# Mutational analysis of a nanobody against Peptidase M15

The target was Peptidase M15 from Bacteroidota.

Target sequence: MNMHLSTLQMLQQARTIAGIPFKINSGYRTKAHNAKVGGVKNSSHTRGYAIDIATTTATQPKIIAALRSAGFRRIGIYKSFVHADNDPSLPTPATWYY

Starting nanobody, numbered sequentially along the chain: QVQLVETGGGLVQAGGSLRLSCATSGFTFSPTFVGWYRQAPGKERELVASILNEDMIAYADSVKGRFTISRDNAKNTISLEMNSLKPDDTAVYYCNIDNGLVVGSENWGQGTQVTVSS

Computed backbone of the complex, before any changes:
Amino acid sequence: MNMHLSTLQMLQQARTIAGIPFKINSGYRTKAHNAKVGGVKNSSHTRGYAIDIATTTATQPKIIAALRSAGFRRIGIYKSFVHADNDPSLPTPATWYY
Amino acid sequence: QVQLVETGGGLVQAGGSLRLSCATSGFTFSPTFVGWYRQAPGKERELVASILNEDMIAYADSVKGRFTISRDNAKNTISLEMNSLKPDDTAVYYCNIDNGLVVGSENWGQGTQVTVSS
């Protein structure tokens, strides 16, 4: 199992809305890979609902707006990337910063 | 000038296997999501598999565990390995860019017919 099709379709809609290239830092992770990279247990990446998208200070607001418009309701905001997921098993909506 | 050429279809018995191939040209192949769609008589075209890379792959529920999508960026080709075929998989199969729109890009190939007999 890799990504949920609905999650990828939402990502594709976000890319179209934003009109700029998305560099994908991370998508589906096996539980082993998730542990290796220091991900949290039961990460939305291990269930195929999450994508990490590289951002700069200039691109981040546009990318976040596009992700929300496409339907992602869980957004994590980091200095150099944004996490987006639509994991139905996690509290929704949510926005967090690191 | 996007061109998409699907091959590999045919008539197979239920439980059989086929491997579809798609030659693409006229767009930047990487990093572009590409997918396989199918259209049965009287039904709308549906996306059955999409891929960007090995950790960005998705399948429709109806084909999960039976179909495998892959891509070869050096050859600009997309493949669909279809196993455990069922009569319900009978359709014309098309490859295209997956750009987040319901119907993909405006440029479609002729497709390749897959017919699964019981």

All structures and binding outcomes were predictions drawn from modelled interfaces, not measurements.

## Round 1: P31L, S50T, E54M

In the starting binder, P31 (CDR1) grazed target R15. In CDR2, S50 had no stable contact and E54 made a backbone hydrogen bond to target N2. Predicted affinity increased, and this variant became the reference, the best design so far. L31 and M54 kept the old contacts, while T50 brushed target L5 and L8, too little to explain the gain convincingly.

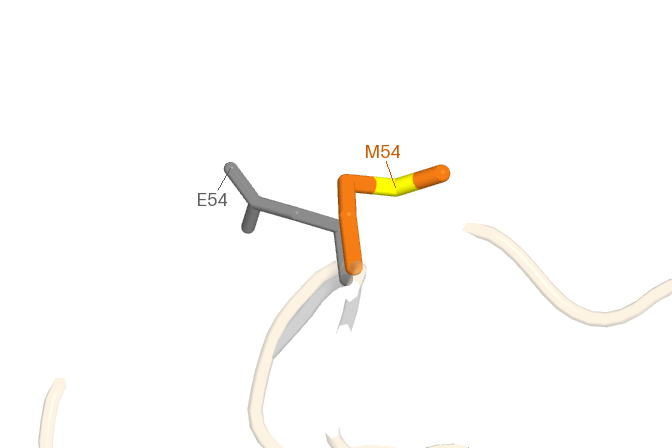
E54M, with the old side chain gray and the new orange; target residues, blue in close-ups, are out of range here. These views use one predicted model apiece and draw its polar contacts as dashes; only those that persist from model to model count as bonds in the text.

## Round 2: T50S, M54E

Two reversions replaced T50, which brushed target L5 and L8, and M54, backbone-bonded to target N2. The variant was expected to be a weaker binder and was dropped. Neither restored residue held a contact, and at least one of T50 and M54 appeared useful in this pose.

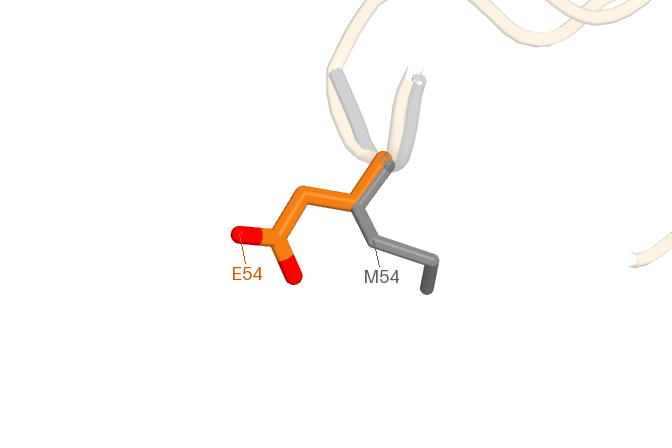
M54E, with no target residue near enough to show.

## Round 3: F33I, Y59N, D98N

F33 (CDR1) rested on target L8 and Q12, Y59 (CDR2) grazed L5, and D98 (CDR3) made a backbone hydrogen bond to Q12. Predicted affinity decreased sharply, so the reference stood. I33 moved to target L11 and R15, N59 skimmed M1 and L5, and N98 added packing against Q12. Losing two aromatic rings may have outweighed the new contacts.

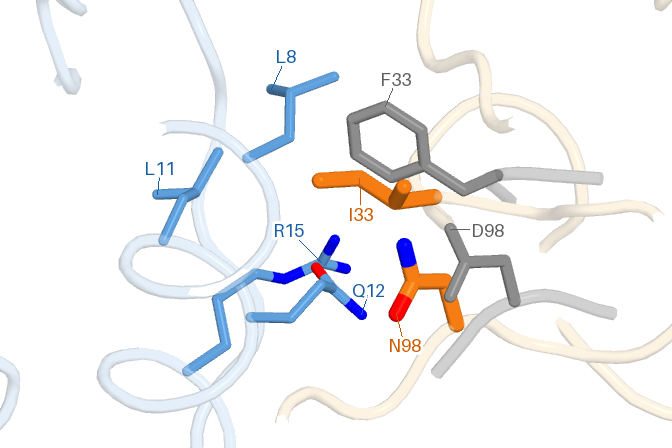
F33I and D98N beside target L8, L11, Q12 and R15.

## Round 4: S30D, T50S, G100F

S30 (CDR1) had no lasting contact, T50 brushed target L5 and L8, and G100 (CDR3) just reached Q12. The combination was predicted to be highly advantageous and became the reference.

In a shifted pose, F100 lay against target L11, R15, F22 and I24, with backbone hydrogen bonds to R15 and F22. Framework Y37 bonded to target Q12 and framework L47 met L5 and Q9, while CDR2 lost contacts with target N2, I24 and Y28. D30 and S50 gained nothing. The new ring plausibly covered an unused hydrophobic patch, although G100F was never tested alone.

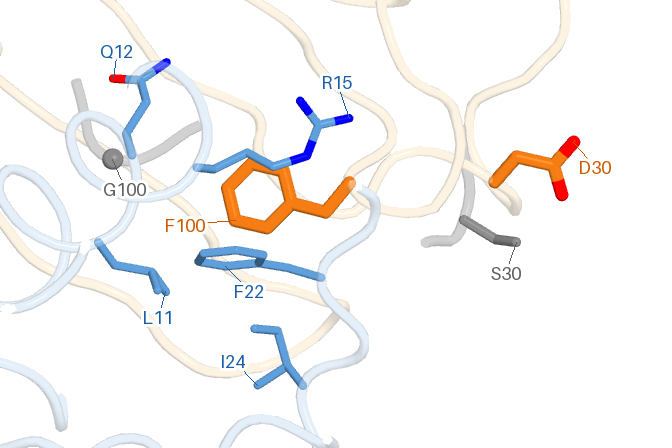
G100F and S30D, with the old binder overlaid on the new pose, and target L11, Q12, R15, F22 and I24.

## Round 5: L101D, S105N

In CDR3, L101 leaned on target K23 and S105 grazed R15. A much weaker binder was predicted, and both mutations were discarded. D101 only skimmed target P21 and F22, N105 lost contact, and F100 lost its bond to target R15. Aspartate formed no salt bridge with target K23, suggesting that nonpolar contact suited this lysine better.

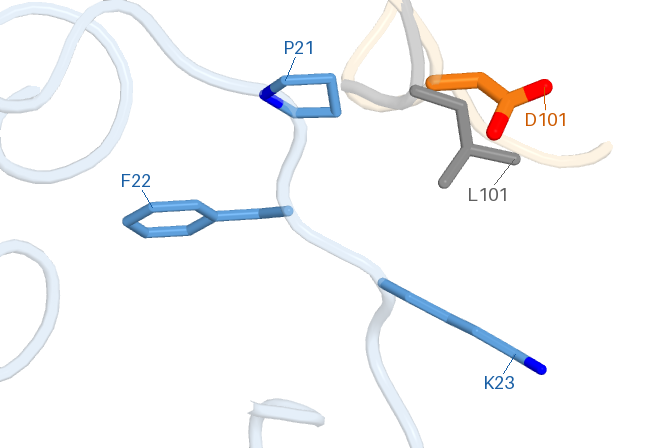
L101D near target P21, F22 and K23.

## Round 6: I57M, Y59F, G104T

I57 (CDR2) paired its backbone with target N2 and M3 and, like Y59, touched M1. G104 (CDR3) grazed target R15. The set was predicted to be severely damaging and was rejected. The complex could not be modelled reliably, so contacts offered no explanation.

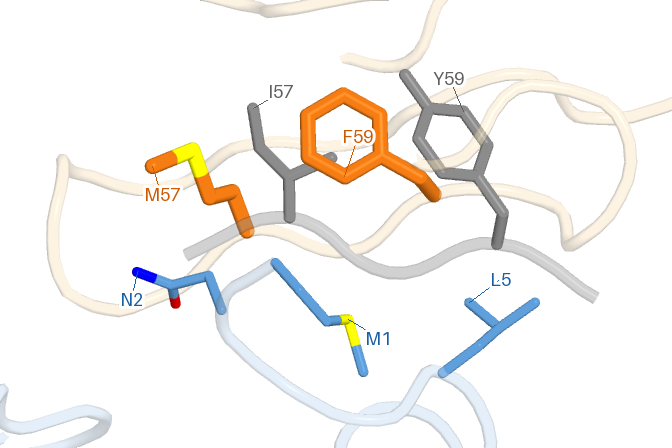
I57M and Y59F with target M1, N2 and L5.

## Round 7: D55Y, F100Y

D55 (CDR2) made a backbone hydrogen bond to target N2, and F100 covered the hydrophobic patch. The pair was predicted to be tolerated, with little change, and the reference was retained. Y100 preserved the packing and hydrogen-bonded to target Q12, while Y55 packed and paired backbones with target Y28. Lost contacts from binder Y37 and L52 may have offset these gains.

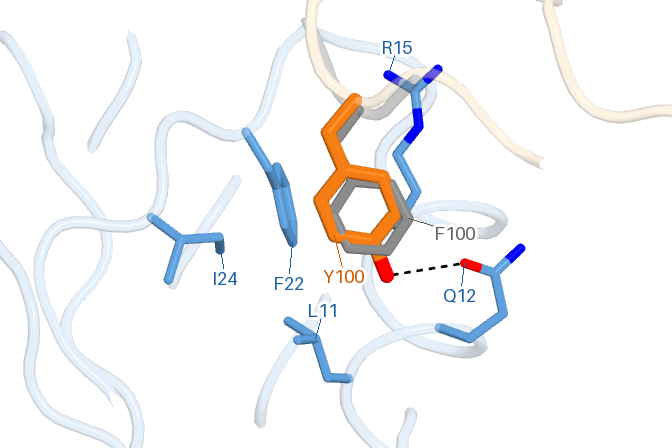
F100Y among target L11, Q12, R15, F22 and I24.

## Round 8: D55N, N96H, V102D

D55 bonded to target N2. In CDR3, N96 hydrogen-bonded to target Q12 and V102 made a backbone bond to R15. Predicted affinity decreased, and nothing was kept. N55 engaged target Y28, but H96 and D102 lost their bonds, as did binder Y37. Weaker polar anchoring on the target helix was a likely cause.

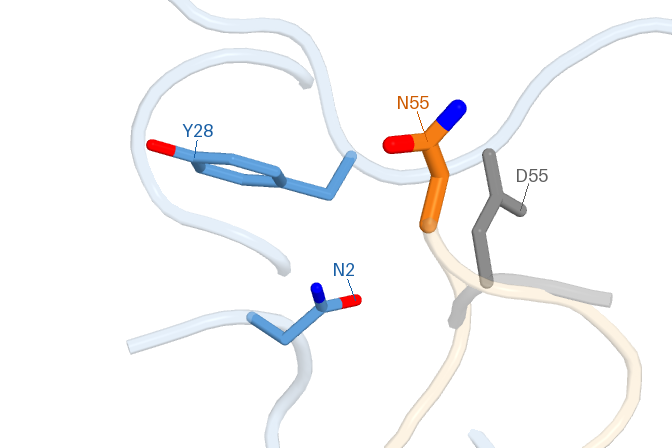
D55N with target N2 and Y28, the old binder overlaid on the new pose.

## Round 9: L52I, N53G, V103I

In CDR2, L52 sat against target L8 and L11 and N53 grazed I24, while V103 (CDR3) covered target G19, I20 and P21. Predicted affinity decreased steeply, leaving the reference in place. I52 lost target L11, I103 lost G19, and G53 held no contact. The isoleucines may have fitted poorly, or glycine may have loosened CDR2.

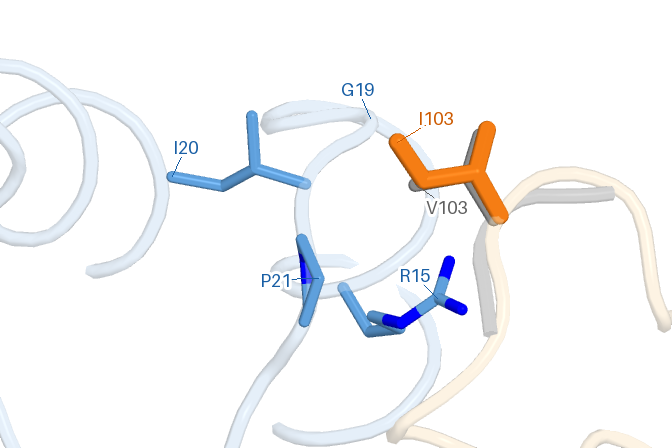
V103I with target R15, G19, I20 and P21.

## Round 10: M54E, F100I, V102I

M54 had no persistent contact, F100 occupied the patch, and V102 bonded to target R15. The variant was expected to bind far more weakly and was set aside. E54 gained a backbone bond to target N2, but I100 retained only target I24 and I102 disengaged. A β-branched residue at 100 probably could not reproduce the ring's reach.

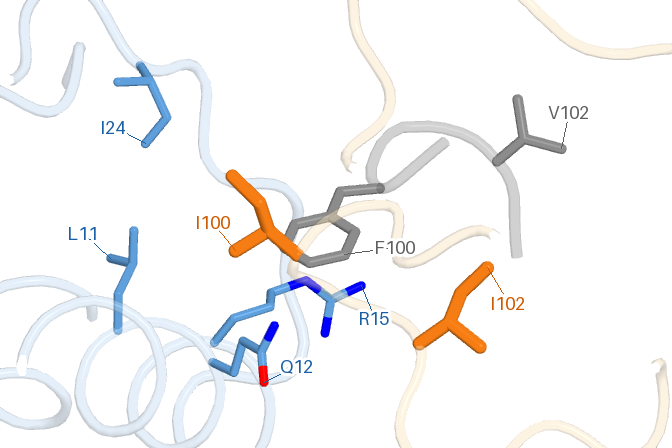
F100I and V102I with target L11, Q12, R15 and I24, the old binder overlaid on the new pose.

## Round 11: A58L, F100K

A58 (CDR2) nestled among target M3, H4, L5 and L8, and F100 lay on the patch. These mutations were predicted to be very damaging and were not adopted. No dependable binding pose emerged. Crowding at 58 or a charge on the hydrophobic patch could have been responsible.

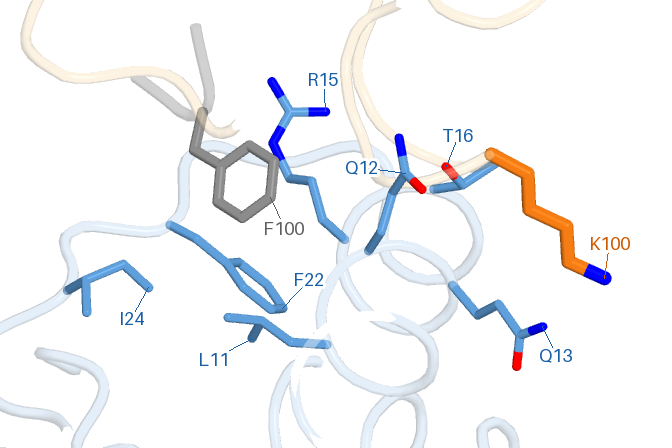
F100K overlaid on the earlier pose, with target residues including L11, R15, F22 and I24.

## Round 12: F33Y, Y59W

F33 contacted target Q12, and Y59 contacted target M1. Predicted affinity decreased, and the reference remained. Both new rings kept those partners and Y33 added target L8, but binder Y37, L52 and M56 each lost a contact. The extra bulk may have disturbed neighbouring interactions.

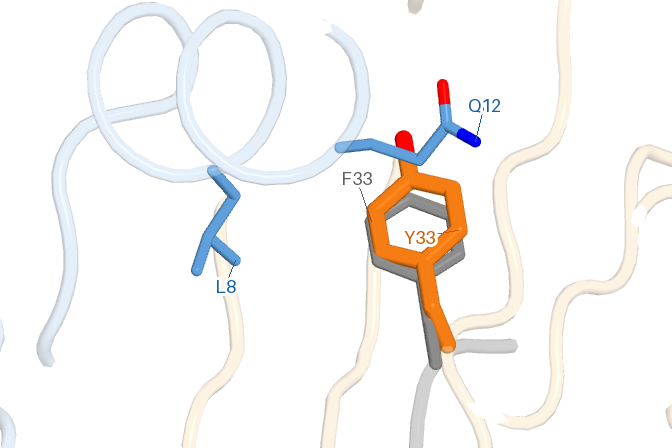
F33Y beside target L8 and Q12.

## Round 13: S50V, D98E, G104Y

S50 lightly touched target L5 and L8, while D98 and G104 grazed target R15. The result was expected to be a much weaker binder and was discarded. V50 met target L8, E98 gained a hydrogen bond to Q12 and a salt bridge with R15, and Y104 held no contact. Binder L52 and A58 both lost target L8, and L52 also lost L11, perhaps costing more than the polar gains returned.

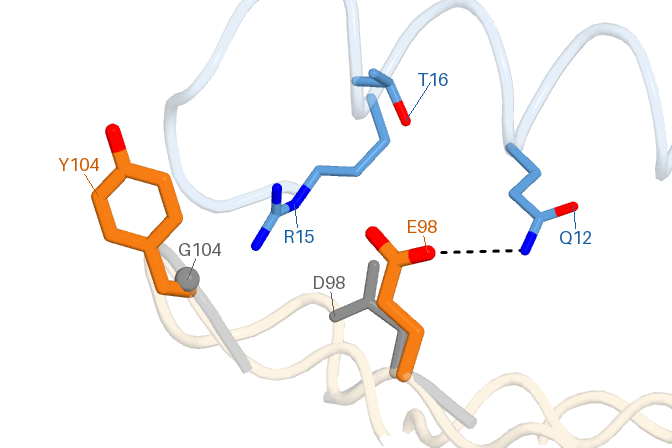
D98E and G104Y with target Q12, R15 and T16.

## Round 14: F33W, S50K, L52D

F33 touched target Q12, S50 brushed L5 and L8, and L52 rested on L8 and L11. Predicted affinity decreased greatly, and the variant was rejected. Its placement on the target was uncertain. Two charges facing the target's leucines were plausibly unfavorable, as the larger ring may have been.

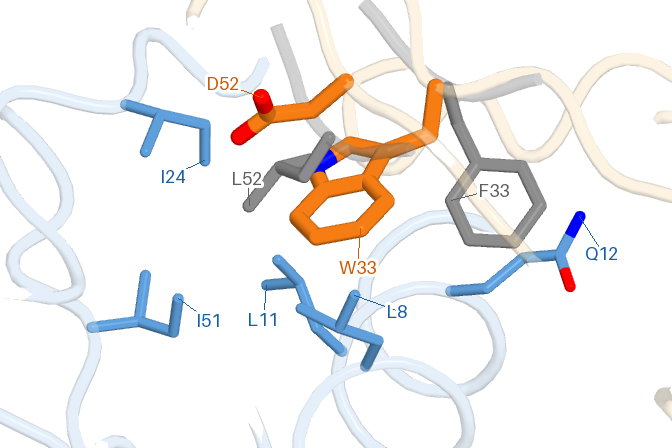
L52D and F33W overlaid on the earlier pose, with target L8, L11, Q12, I24 and I51.

## Round 15: N53L, F100L

N53 grazed target I24, and F100 spanned target L11, R15, F22 and I24. The pair was predicted to be damaging and was not kept. L53 remained marginal, while L100 preserved both backbone bonds but lost packing against target F22. Leucine seemed only a partial substitute for the ring.

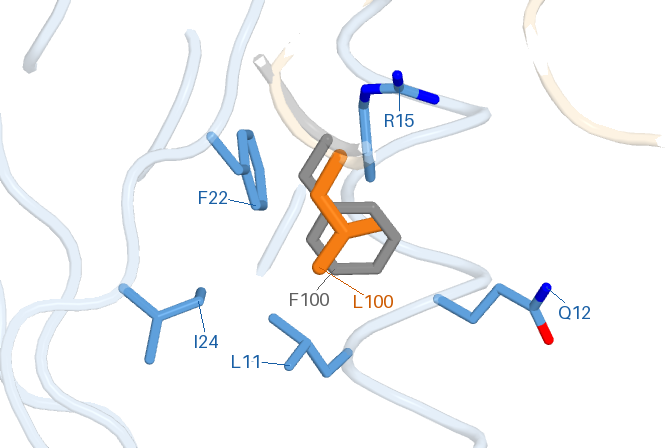
F100L among target L11, Q12, R15, F22 and I24.

## Round 16: A58F, Y59F

A58 fitted against target M3, H4, L5 and L8, and Y59 against M1. A large decrease in predicted affinity left the reference unchanged. The pose shifted, neither phenylalanine held a contact, and framework Y37 and L47 lost theirs. As in round 11, position 58 apparently lacked room for bulk.

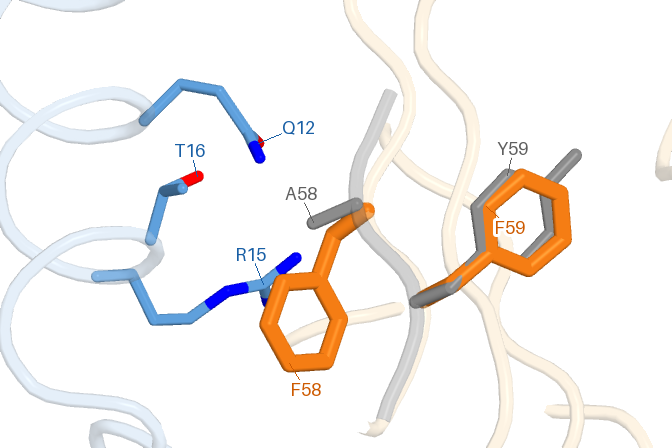
A58F and Y59F with target Q12, R15 and T16, the old binder overlaid on the new pose.

## Round 17: F29G, L31P

Neither F29 nor L31, both in CDR1, had a stable target contact. Predicted affinity increased, making this variant the reference. G29 and P31 were equally unengaged, so their contacts did not explain the gain, though altered loop conformation might have.

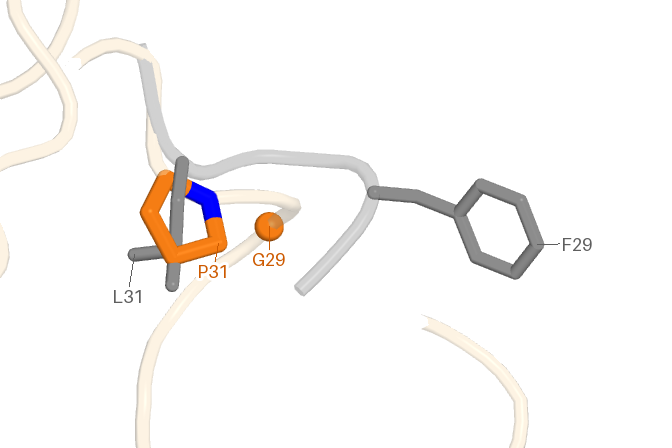
F29G and L31P, with the old binder overlaid on the new pose and no target residue in range.

## Round 18: M56Y, S105G

M56 (CDR2) lay against target M3 and G27, and S105 grazed R15. Predicted affinity was essentially unchanged, and the reference was kept. Y56 added target S26 and Y28 and hydrogen-bonded to the G27 backbone, while G105 still grazed R15. The wider contact brought no evident benefit.

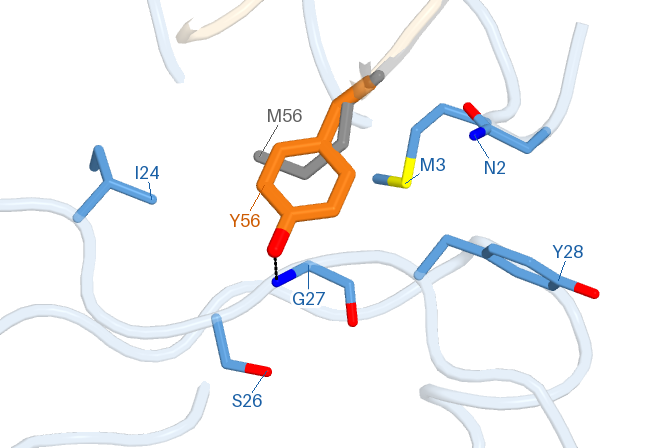
M56Y with target N2, M3, I24, S26, G27 and Y28.

## Final design and target preferences

The best design came from round 17. It carried F29G, S30D, E54M and G100F, and was expected to be a far stronger binder than the start.

Final sequence: QVQLVETGGGLVQAGGSLRLSCATSGFTGDPTFVGWYRQAPGKERELVASILNMDMIAYADSVKGRFTISRDNAKNTISLEMNSLKPDDTAVYYCNIDNFLVVGSENWGQGTQVTVSS

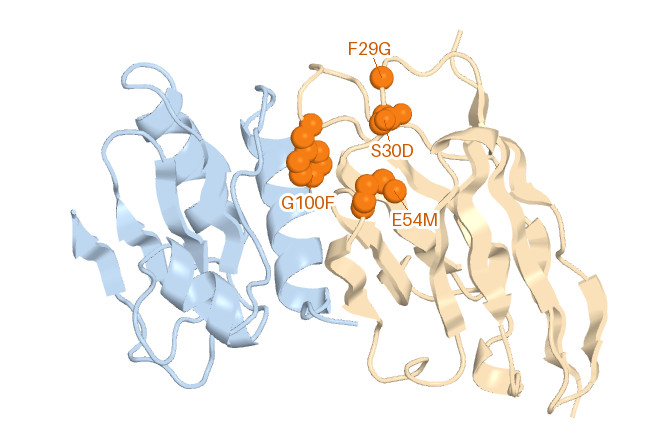
The final complex, with the target pale blue, the binder pale orange and side chains differing from the start as orange spheres.

The predictions favored an aromatic residue at binder position 100, covering target L11, R15, F22 and I24. Nonpolar binder residues flanked it: L47 and L52 on the target's helical leucines, L101 on K23, and V103 on I20 and P21. Binder I57 paired backbones with target N2 and M3, beside a small alanine at 58. Binder Y37, N96 and E106 hydrogen-bonded to target Q12, which F33 also touched, while D98 formed a salt bridge with target R15. Tyrosine appeared acceptable at 55, 56 and 100.

Because mutations came in groups, individual effects remained inferences. The predictions nevertheless argued against bulk at 58, aliphatic or charged residues at 100, charges at 50, 52 or 101, and new polar contacts gained at the expense of packing on target L8 and L11.